# Mutating a nanobody against the mercuric transport protein periplasmic component

The target is the periplasmic component of a mercuric transport protein from Alphaproteobacteria: MIRLIGATLVALPLASGGALAAERTVRLTVENMTCATCPIVVERSLKAVPGVDDVTVSMAEKSAIATFDDTKATVPALVDATTQAGFPSAQQR

The starting nanobody, numbered sequentially along its chain rather than by an antibody scheme: QVQLVESGGGLVQAGGSLRLSCAASGFTSDDYVVAWYRQAPGKEREWVAAISTVSGSTRYADSVKGRFTISRDNAKNTVYLQMNSLKPEDTAVYYCNVKELLSRGGVGRYWGQGTQVTVSA

Predicted complex (target, then binder):
């Protein structure tokens, strides 16, 4: 996004917004992360959900942080994706 | 049928280098995590390194960081383990492991037969 220059009354995309309002970041507590390859599998299962832009997984904290377009993806879909891969998860605040 | 074929093992002097290969075929998905494990005589199998074939994300065991590099050749569906500055402690059977992310959900898990690496003092 961004950058809008000049007298870009050109109805800056900001006016048509949505992109920033569509991004959401959540932290999931992830169970069963007991193996060395587990963080990569969790990352891939989340990234495979349409609308997920970024994922960071912490083995030490047993957690994953996902940034996603909330018009395309939902927290239940993220939880289902990791659960189907063998890693039950839940949203943490 | 899923096949994992390891190669590149052998005998090398301490300080030397080897490159192991894990060639993968027969998978229904191109999204998989490839890992190398090793097992020395009388010891439990231990993880060495892993790579995502899609994202390129890598992880290494502390004992090999800075000496080993895992990589992938997408055109050949082959994952490599470049082992530099080898030590006698690296002597083991090295196994390729794949976790395949299935399009229907879930994970397929596969092991290769192993390749021997022997590092002489």
């Amino acid at each position: 996004m961004i950058r809008l220059i000049g007298a870009t009354l050109v109805a800056l995309p900001l006016a048509s917004g949505g992109a920033l309002a569509a991004e959401r970041t959540v932290r999931l507590t992830v169970e069963n992360m007991t193996c060395a390859t587990c963080p990569i599998v969790v990352e891939r299962s989340l990234k495979a959900v349409p609308g997920v832009d970024d994922v960071t997984v912490s083995m030490a904290e047993k957690s994953a942080i996902a940034t996603f377009d909330d018009t395309k993806a939902t927290v239940p879909a993220l939880v289902d994706a990791t659960t189907q891969a063998g890693f039950p998860s839940a949203q943490q605040r | 049928q899923v096949q994992l074929v390891e190669s590149g093992g052998g005998l090398v002097q301490a300080g030397g280098s080897l490159r192991l290969s894990c060639a993968a075929s027969g998978f229904t998905s191109d999204d998989y995590v490839v890992a190398w494990y090793r097992q020395a005589p009388g010891k439990e199998r231990e993880w060495v390194a892993a790579i995502s074939t899609v994202s390129g994300s890598t992880r290494y065991a502390d004992s090999v960081k800075g000496r080993f590099t895992i990589s992938r050749d997408n055109a050949k569906n082959t994952v490599y383990l470049q082992m530099n500055s080898l030590k006698p402690e690296d002597t083991a059977v090295y196994y390729c492991n794949v976790k395949e992310l299935l399009s229907r959900g879930g994970v397929g898990r596969y092991w290769g037969q192993g390749t021997q690496v022997t590092v002489s003092a």

All structures and binding effects here are computed predictions, not measurements.

1. Would L101D with G105D tighten or loosen the grip on the target? Prediction: neither, likely. In the binder's CDR3, Leu101 rests against target Arg44 and Ser45, and Gly105 grazes target Gln84. The variant docks differently, with Asp101 only brushing target Thr74, Pro76 and Ala77 and Asp105 making no lasting contact. The similar result thus belongs to another arrangement, and the starting sequence remains the working design.

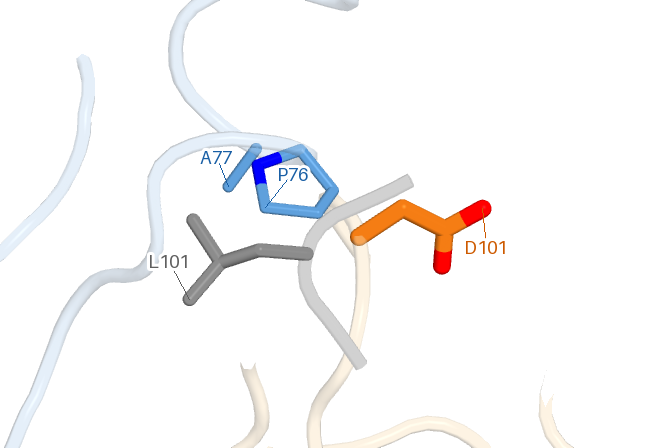
L101D near target Pro76 and Ala77, with the old binder overlaid on the new pose (old side chain gray, new orange, target residues blue). Each close-up shows one of several predicted models, with close polar atoms joined by dashes; some don't hold up in repeat predictions, and the text doesn't count them.

2. Would the V54P variant be preferred over the working design for engaging the target? Prediction: no, the working design binds better. Val54 in CDR2 leans on target Arg44, while the proline variant has no reliable docked structure. Proline restricts the backbone and removes an amide hydrogen, which may distort this loop.

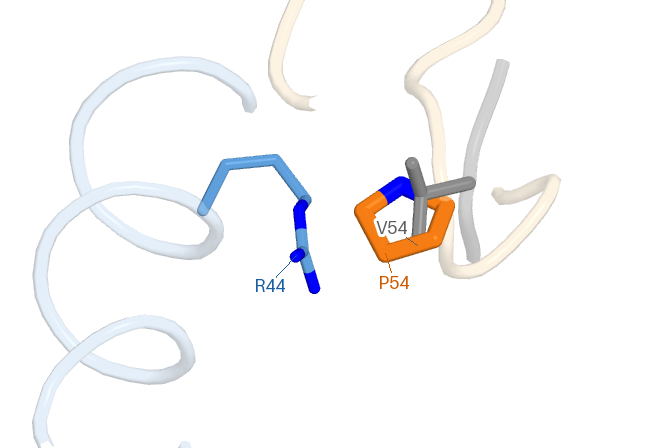
V54P beside target Arg44, overlaid on the earlier design's pose.

3. Is the variant with V33L, I51A and V107I expected to keep, gain or lose binding? Prediction: likely to lose binding. Val33 in CDR1 sits against target Ile40 and Val41, Val107 in CDR3 meets target Ala85, and Ile51 in CDR2 has no regular partner. No dependable complex emerges. Larger side chains may crowd the contacts, or shrinking Ile51 may loosen the binder's own packing.

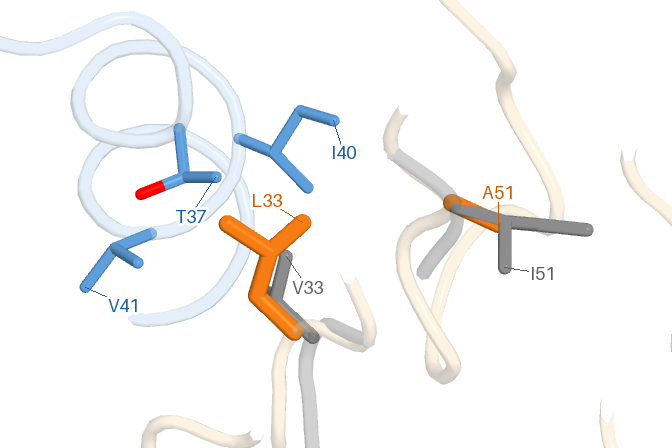
V33L and I51A with target Thr37, Ile40 and Val41, overlaid on the earlier design's pose.

4. If we introduce Y32R, should we expect the binder to improve? Prediction: yes, improvement is expected. Neither tyrosine nor arginine at this CDR1 position keeps contact with the target, so the contacts do not explain the gain. Y32R enters the working design.

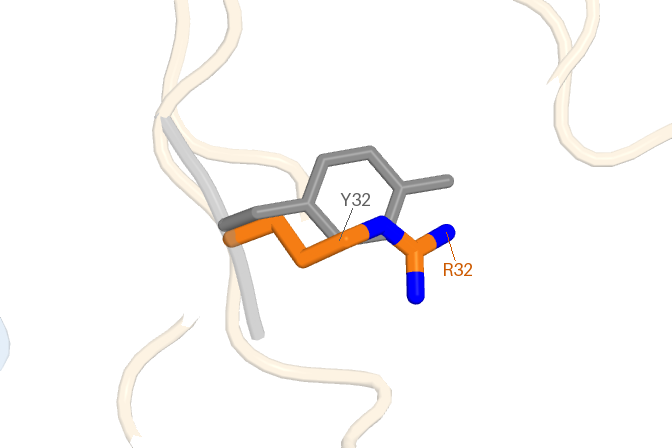
Y32R, with no target residue close enough to draw.

5. Is binding stronger or weaker with V54Y? Prediction: weaker. Tyr54 lies against target Arg44 as valine does, and binder Arg109 gains a hydrogen bond to the backbone of target Ala85. These contacts do not account for the loss, though a compact side chain may fit beside Arg44 better than a large ring. Val54 stays.

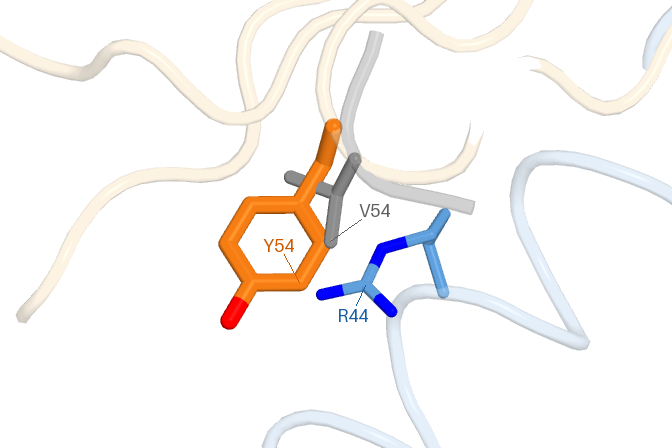
V54Y beside target Arg44.

6. Do A50F and R109Q make the binder stick better? Prediction: no, they make binding much worse. Ala50 in CDR2 only skims target Thr37 and Ile40, and Arg109 in CDR3 has no stable target contact. The variant cannot be placed with confidence, and the effects of adding a ring and removing a charge cannot be separated.

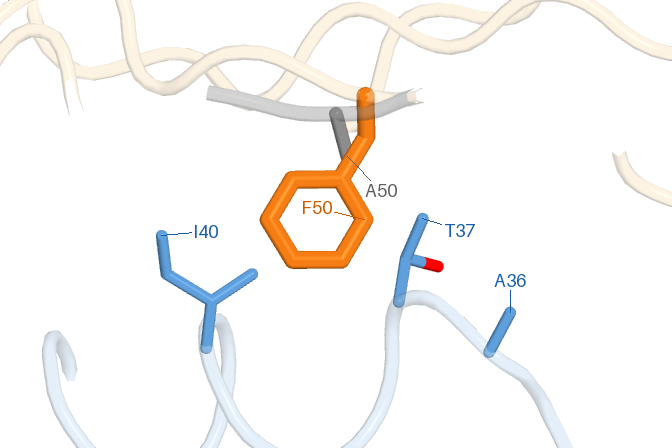
A50F near target Ala36, Thr37 and Ile40.

7. Would S57K tighten or loosen the grip? Prediction: neither, likely. Ser57 in CDR2 lightly touches target Ile40 and Glu43, whereas the longer, positive lysine forms a salt bridge with Glu43. An exposed ion pair may repay little more than the cost of displacing water and ordering a flexible chain. The working design is unchanged.

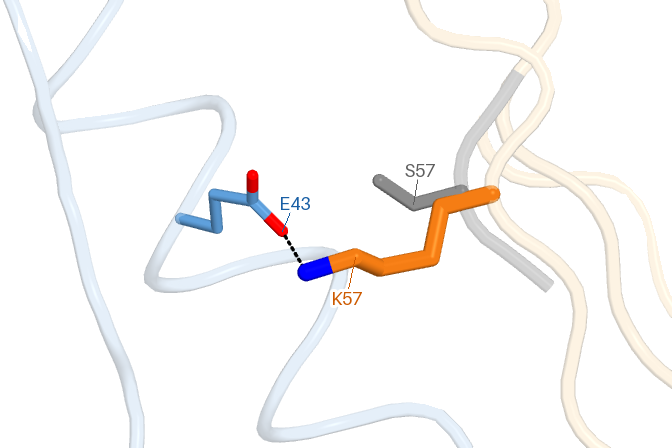
S57K beside target Glu43.

8. Would the S52D variant be preferred over the working design? Prediction: no, the working design binds far better. Ser52 in CDR2 nestles against target Arg44, so an acid might seem a natural partner, yet the variant finds no convincing pose. A carboxylate may be poorly accommodated so close to the target's hydrophobic Ile40.

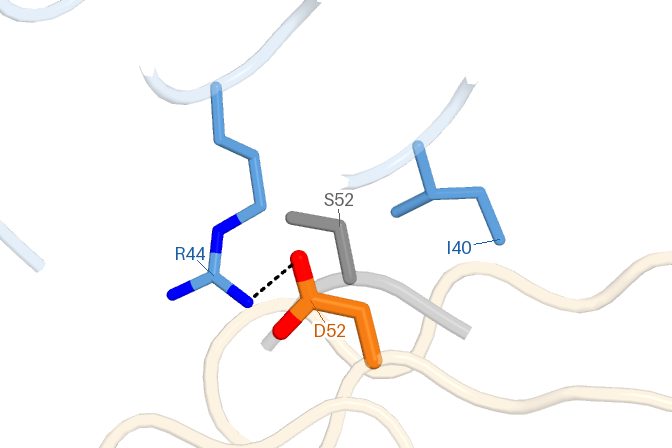
S52D near target Ile40 and Arg44.

9. Should A50F, S57K and G108W together keep, gain or lose binding? Prediction: a large gain is likely. Phe50 presses on target Thr37 and Ile40, which alanine hardly reaches. Lys57 lies along target Ile40 and Glu43 and forms a salt bridge with the latter, while CDR3 position 108 stays out of steady contact. Binder Ser52 now meets Ile40, and binder Arg59 gives up both that residue and its hydrogen bond to the target's Ala36 backbone. Fuller coverage of Ile40 plausibly helps, but no mutation can take sole credit: S57K alone is neutral, and A50F fares badly alongside R109Q. All three join the working design.

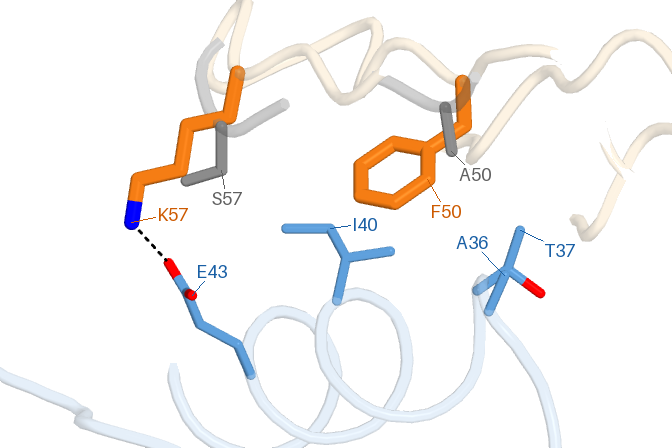
A50F and S57K with target Ala36, Thr37, Ile40 and Glu43.

10. If we introduce G106V, should we expect improvement? Prediction: no, expect a decline. Gly106 in CDR3 grazes target Gln84 and Ala85, and valine grazes only Gln84. Binder Gly105 gains a backbone-to-backbone hydrogen bond with Ala85, but the loop may need glycine's flexibility at 106 more. Gly106 stays.

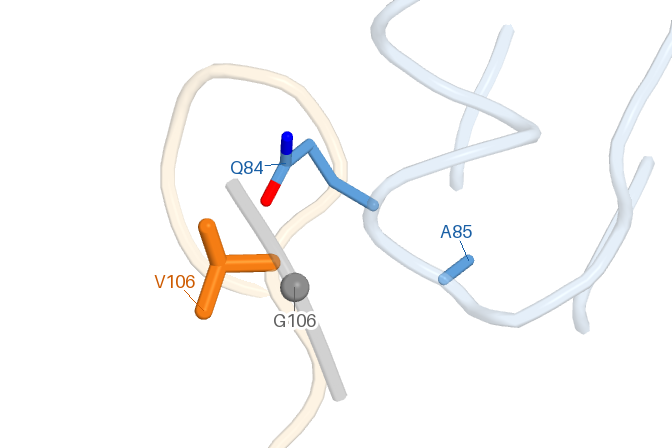
G106V near target Gln84 and Ala85.

11. Is binding stronger or weaker with D31W, V33L and G105T? Prediction: much weaker. Asp31 in CDR1 forms a salt bridge with target Arg44, Val33 now touches target Thr37, Ile40 and Val41, and Gly105 brushes target Gln84. No trustworthy pose results. Tryptophan cannot preserve the charge pair, a plausible cost, though either other mutation could contribute.

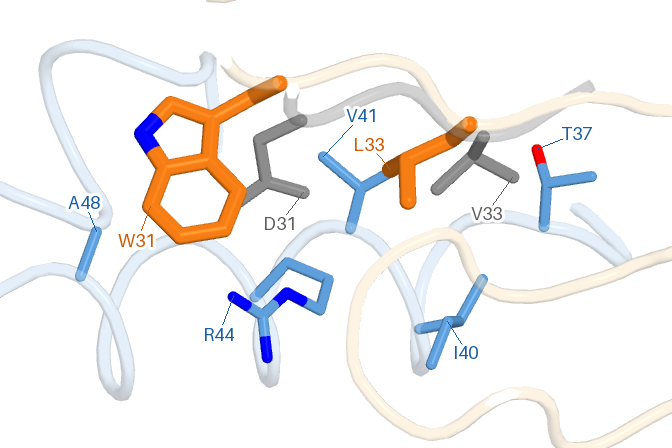
V33L and D31W with target Thr37, Ile40, Val41 and Arg44, overlaid on the earlier design's pose.

12. Do V33I and L101P make the binder stick better? Prediction: no, binding becomes much worse. The docking is uncertain. Isoleucine may overfill Val33's space against target Thr37, Ile40 and Val41, while proline may bend CDR3 and lacks Leu101's reach toward target Arg44 and Ser45.

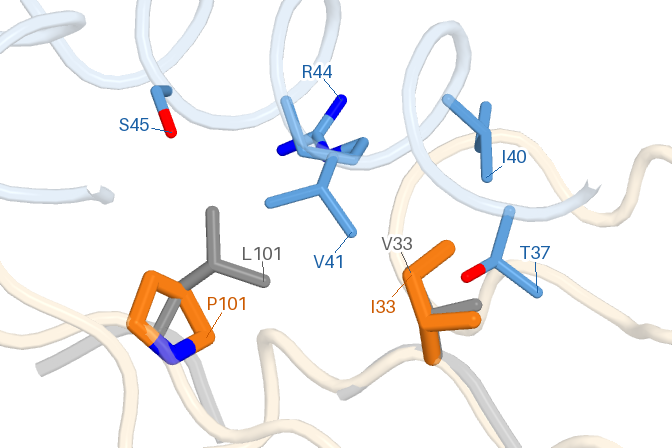
V33I and L101P with target Thr37, Ile40, Val41, Arg44 and Ser45, overlaid on the earlier design's pose.

13. Would V54Q, L101D and G105E tighten or loosen the grip? Prediction: loosen it greatly. Both hydrophobic side chains flanking target Arg44 become polar, and an acid replaces the glycine near target Gln84. The variant settles into no clear binding mode. Nonpolar contact with arginine's long stem may matter more here than extra negative charge.

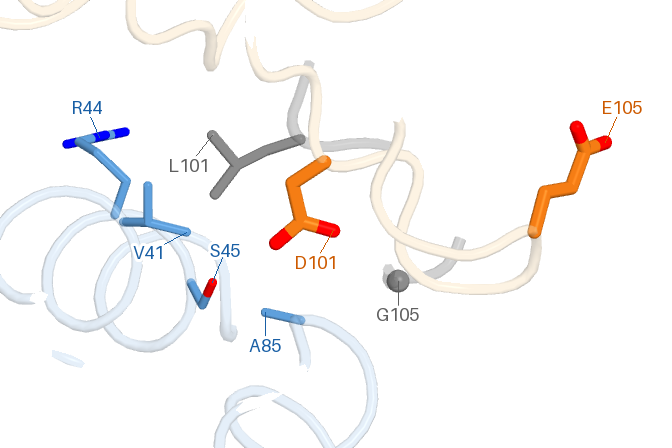
L101D and G105E with target Val41, Arg44, Ser45 and Ala85, overlaid on the earlier design's pose.

14. Would the K99Y variant be preferred over the working design? Prediction: no, the working design binds far better. Like Lys99 in CDR3, tyrosine hydrogen-bonds to target Thr37 and touches target Val41. Binder Gly106 gains a backbone hydrogen bond to target Gln84 and binder Val107 reaches Val41, but binder Val33 loses Thr37. The rigid ring may disturb neighboring packing, although the contacts hardly explain so large a drop.

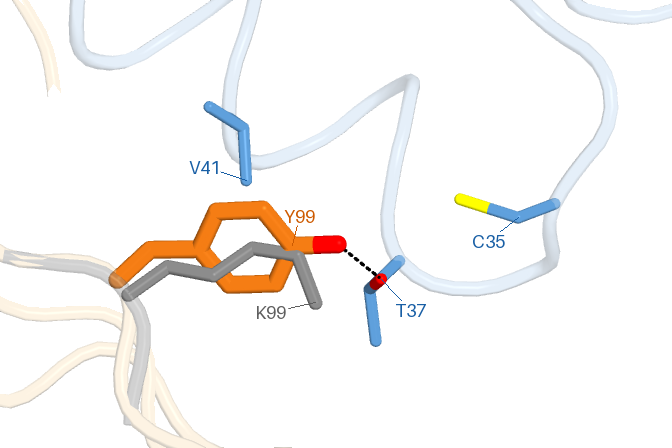
K99Y near target Cys35, Thr37 and Val41.

15. Should V33L, F50L and L101Y keep, gain or lose binding? Prediction: a large loss is likely. The mutations alter the binder's cover over target Thr37, Ile40 and Val41 and its contact with target Arg44 and Ser45, leaving no credible pose. All three residues remain largely hydrophobic, which suggests that shape matters too.

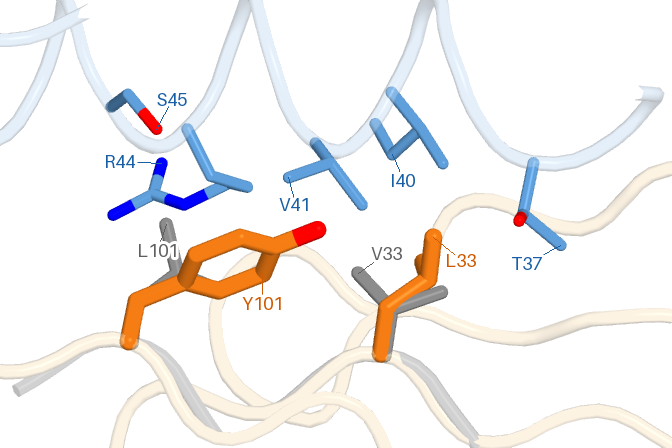
L101Y and V33L with target Thr37, Ile40, Val41, Arg44 and Ser45, overlaid on the earlier design's pose.

16. If we introduce V54I, K99L and G106A, should we expect improvement? Prediction: no, expect a steep decline. Isoleucine adds bulk beside target Arg44, leucine cannot make Lys99's hydrogen bond to target Thr37, and alanine stiffens the loop near target Gln84 and Ala85. With no reliable complex, the cause remains open.

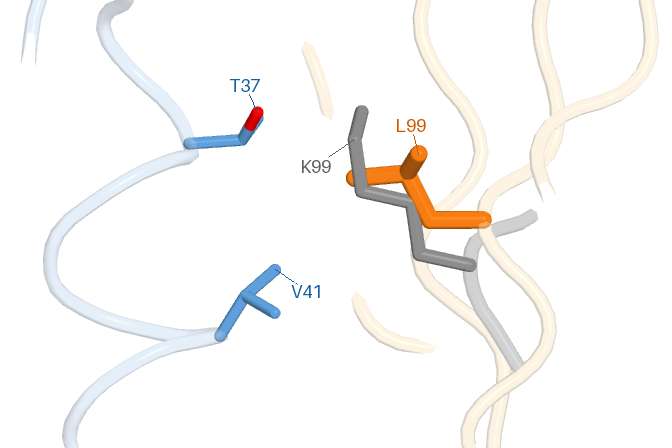
K99L near target Thr37 and Val41.

17. Is binding stronger or weaker with S55Q? Prediction: weaker. Ser55 in CDR2 hardly touches target Arg44, whereas glutamine lies against it and hydrogen-bonds to target Glu43. The added contacts do not explain the loss; perhaps the loop favors a small residue here. Ser55 stays.

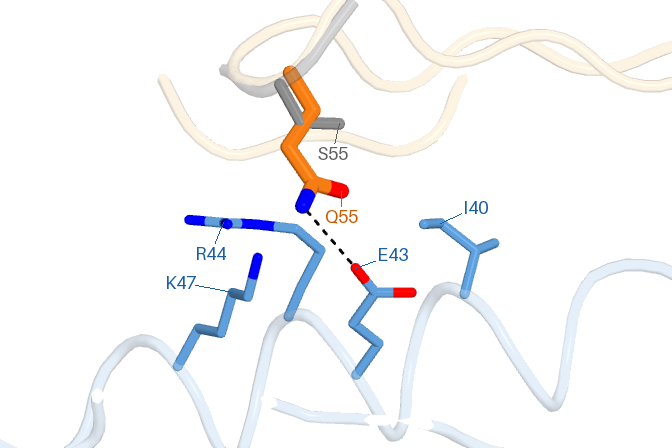
S55Q with target Ile40, Glu43, Arg44 and Lys47.

18. Do S52D and K57Q make the binder stick better? Prediction: no, they make binding much worse. Aspartate puts a charge where Ser52 meets target Ile40, and neutral glutamine cannot keep Lys57's salt bridge with target Glu43. No well-defined pose emerges. S52D is damaging alone in variant 8, so K57Q's share is unknown.

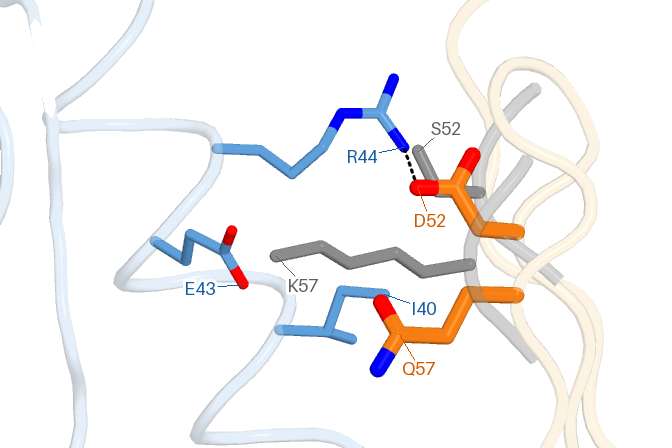
S52D and K57Q with target Ile40, Glu43 and Arg44, overlaid on the earlier design's pose.

19. Would F50W with K99T tighten or loosen the grip? Prediction: tighten it. Trp50 keeps phenylalanine's contacts with target Thr37 and Ile40 and adds a hydrogen bond to the backbone of target Ala36, which its indole NH makes possible. Thr99 still touches target Val41 but gives up lysine's hydrogen bond to Thr37. The shorter side chain may leave room for the larger ring, though neither mutation is tested alone. Both are kept.

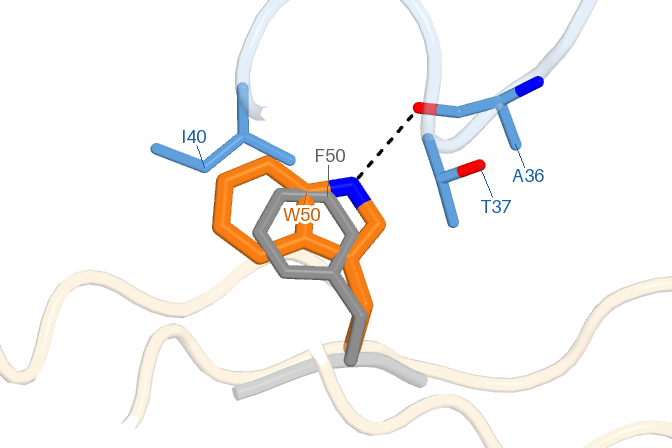
F50W with target Ala36, Thr37 and Ile40.

Variant 19 is the best design overall, with a confidently modelled interface and far better predicted binding than the start. It carries Y32R, A50W, S57K, K99T and G108W.

Its sequence: QVQLVESGGGLVQAGGSLRLSCAASGFTSDDRVVAWYRQAPGKEREWVAWISTVSGKTRYADSVKGRFTISRDNAKNTVYLQMNSLKPEDTAVYYCNVTELLSRGGVWRYWGQGTQVTVSA

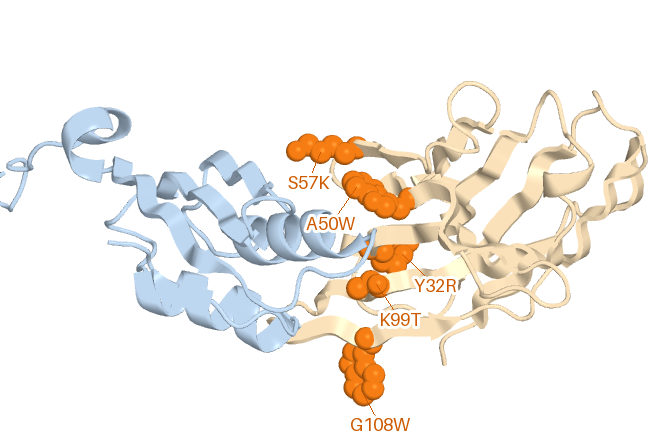
The final complex, with the target pale blue, the binder pale orange and the side chains that differ from the start as orange spheres.

The predictions favor a binder that covers the target's helical face at Thr37, Ile40 and Val41 with closely fitted, mostly nonpolar side chains. In the best design these are valine at binder position 33, tryptophan at 50, a small serine at 52 and threonine at 99. Trp50 also bonds to the target's Ala36 backbone, while framework Trp47 rests on the same residue and Val107 meets target Ala85.

At the charged part of the helix, the predictions favor Asp31 pairing with target Arg44, flanked by hydrophobic Val54 and Leu101. Lys57 pairs with target Glu43, though it brings no predicted gain alone. Arg32 helps for reasons the contacts do not show, and the contribution of Trp108 is unresolved.

The predictions disfavor aspartate at 52, proline or tyrosine at 54, glutamine at 55, tyrosine at 99 and valine at 106. Every variant that enlarges Val33 also declines, but always with other mutations present. An extra hydrogen bond or salt bridge is not enough by itself to improve predicted binding to this target.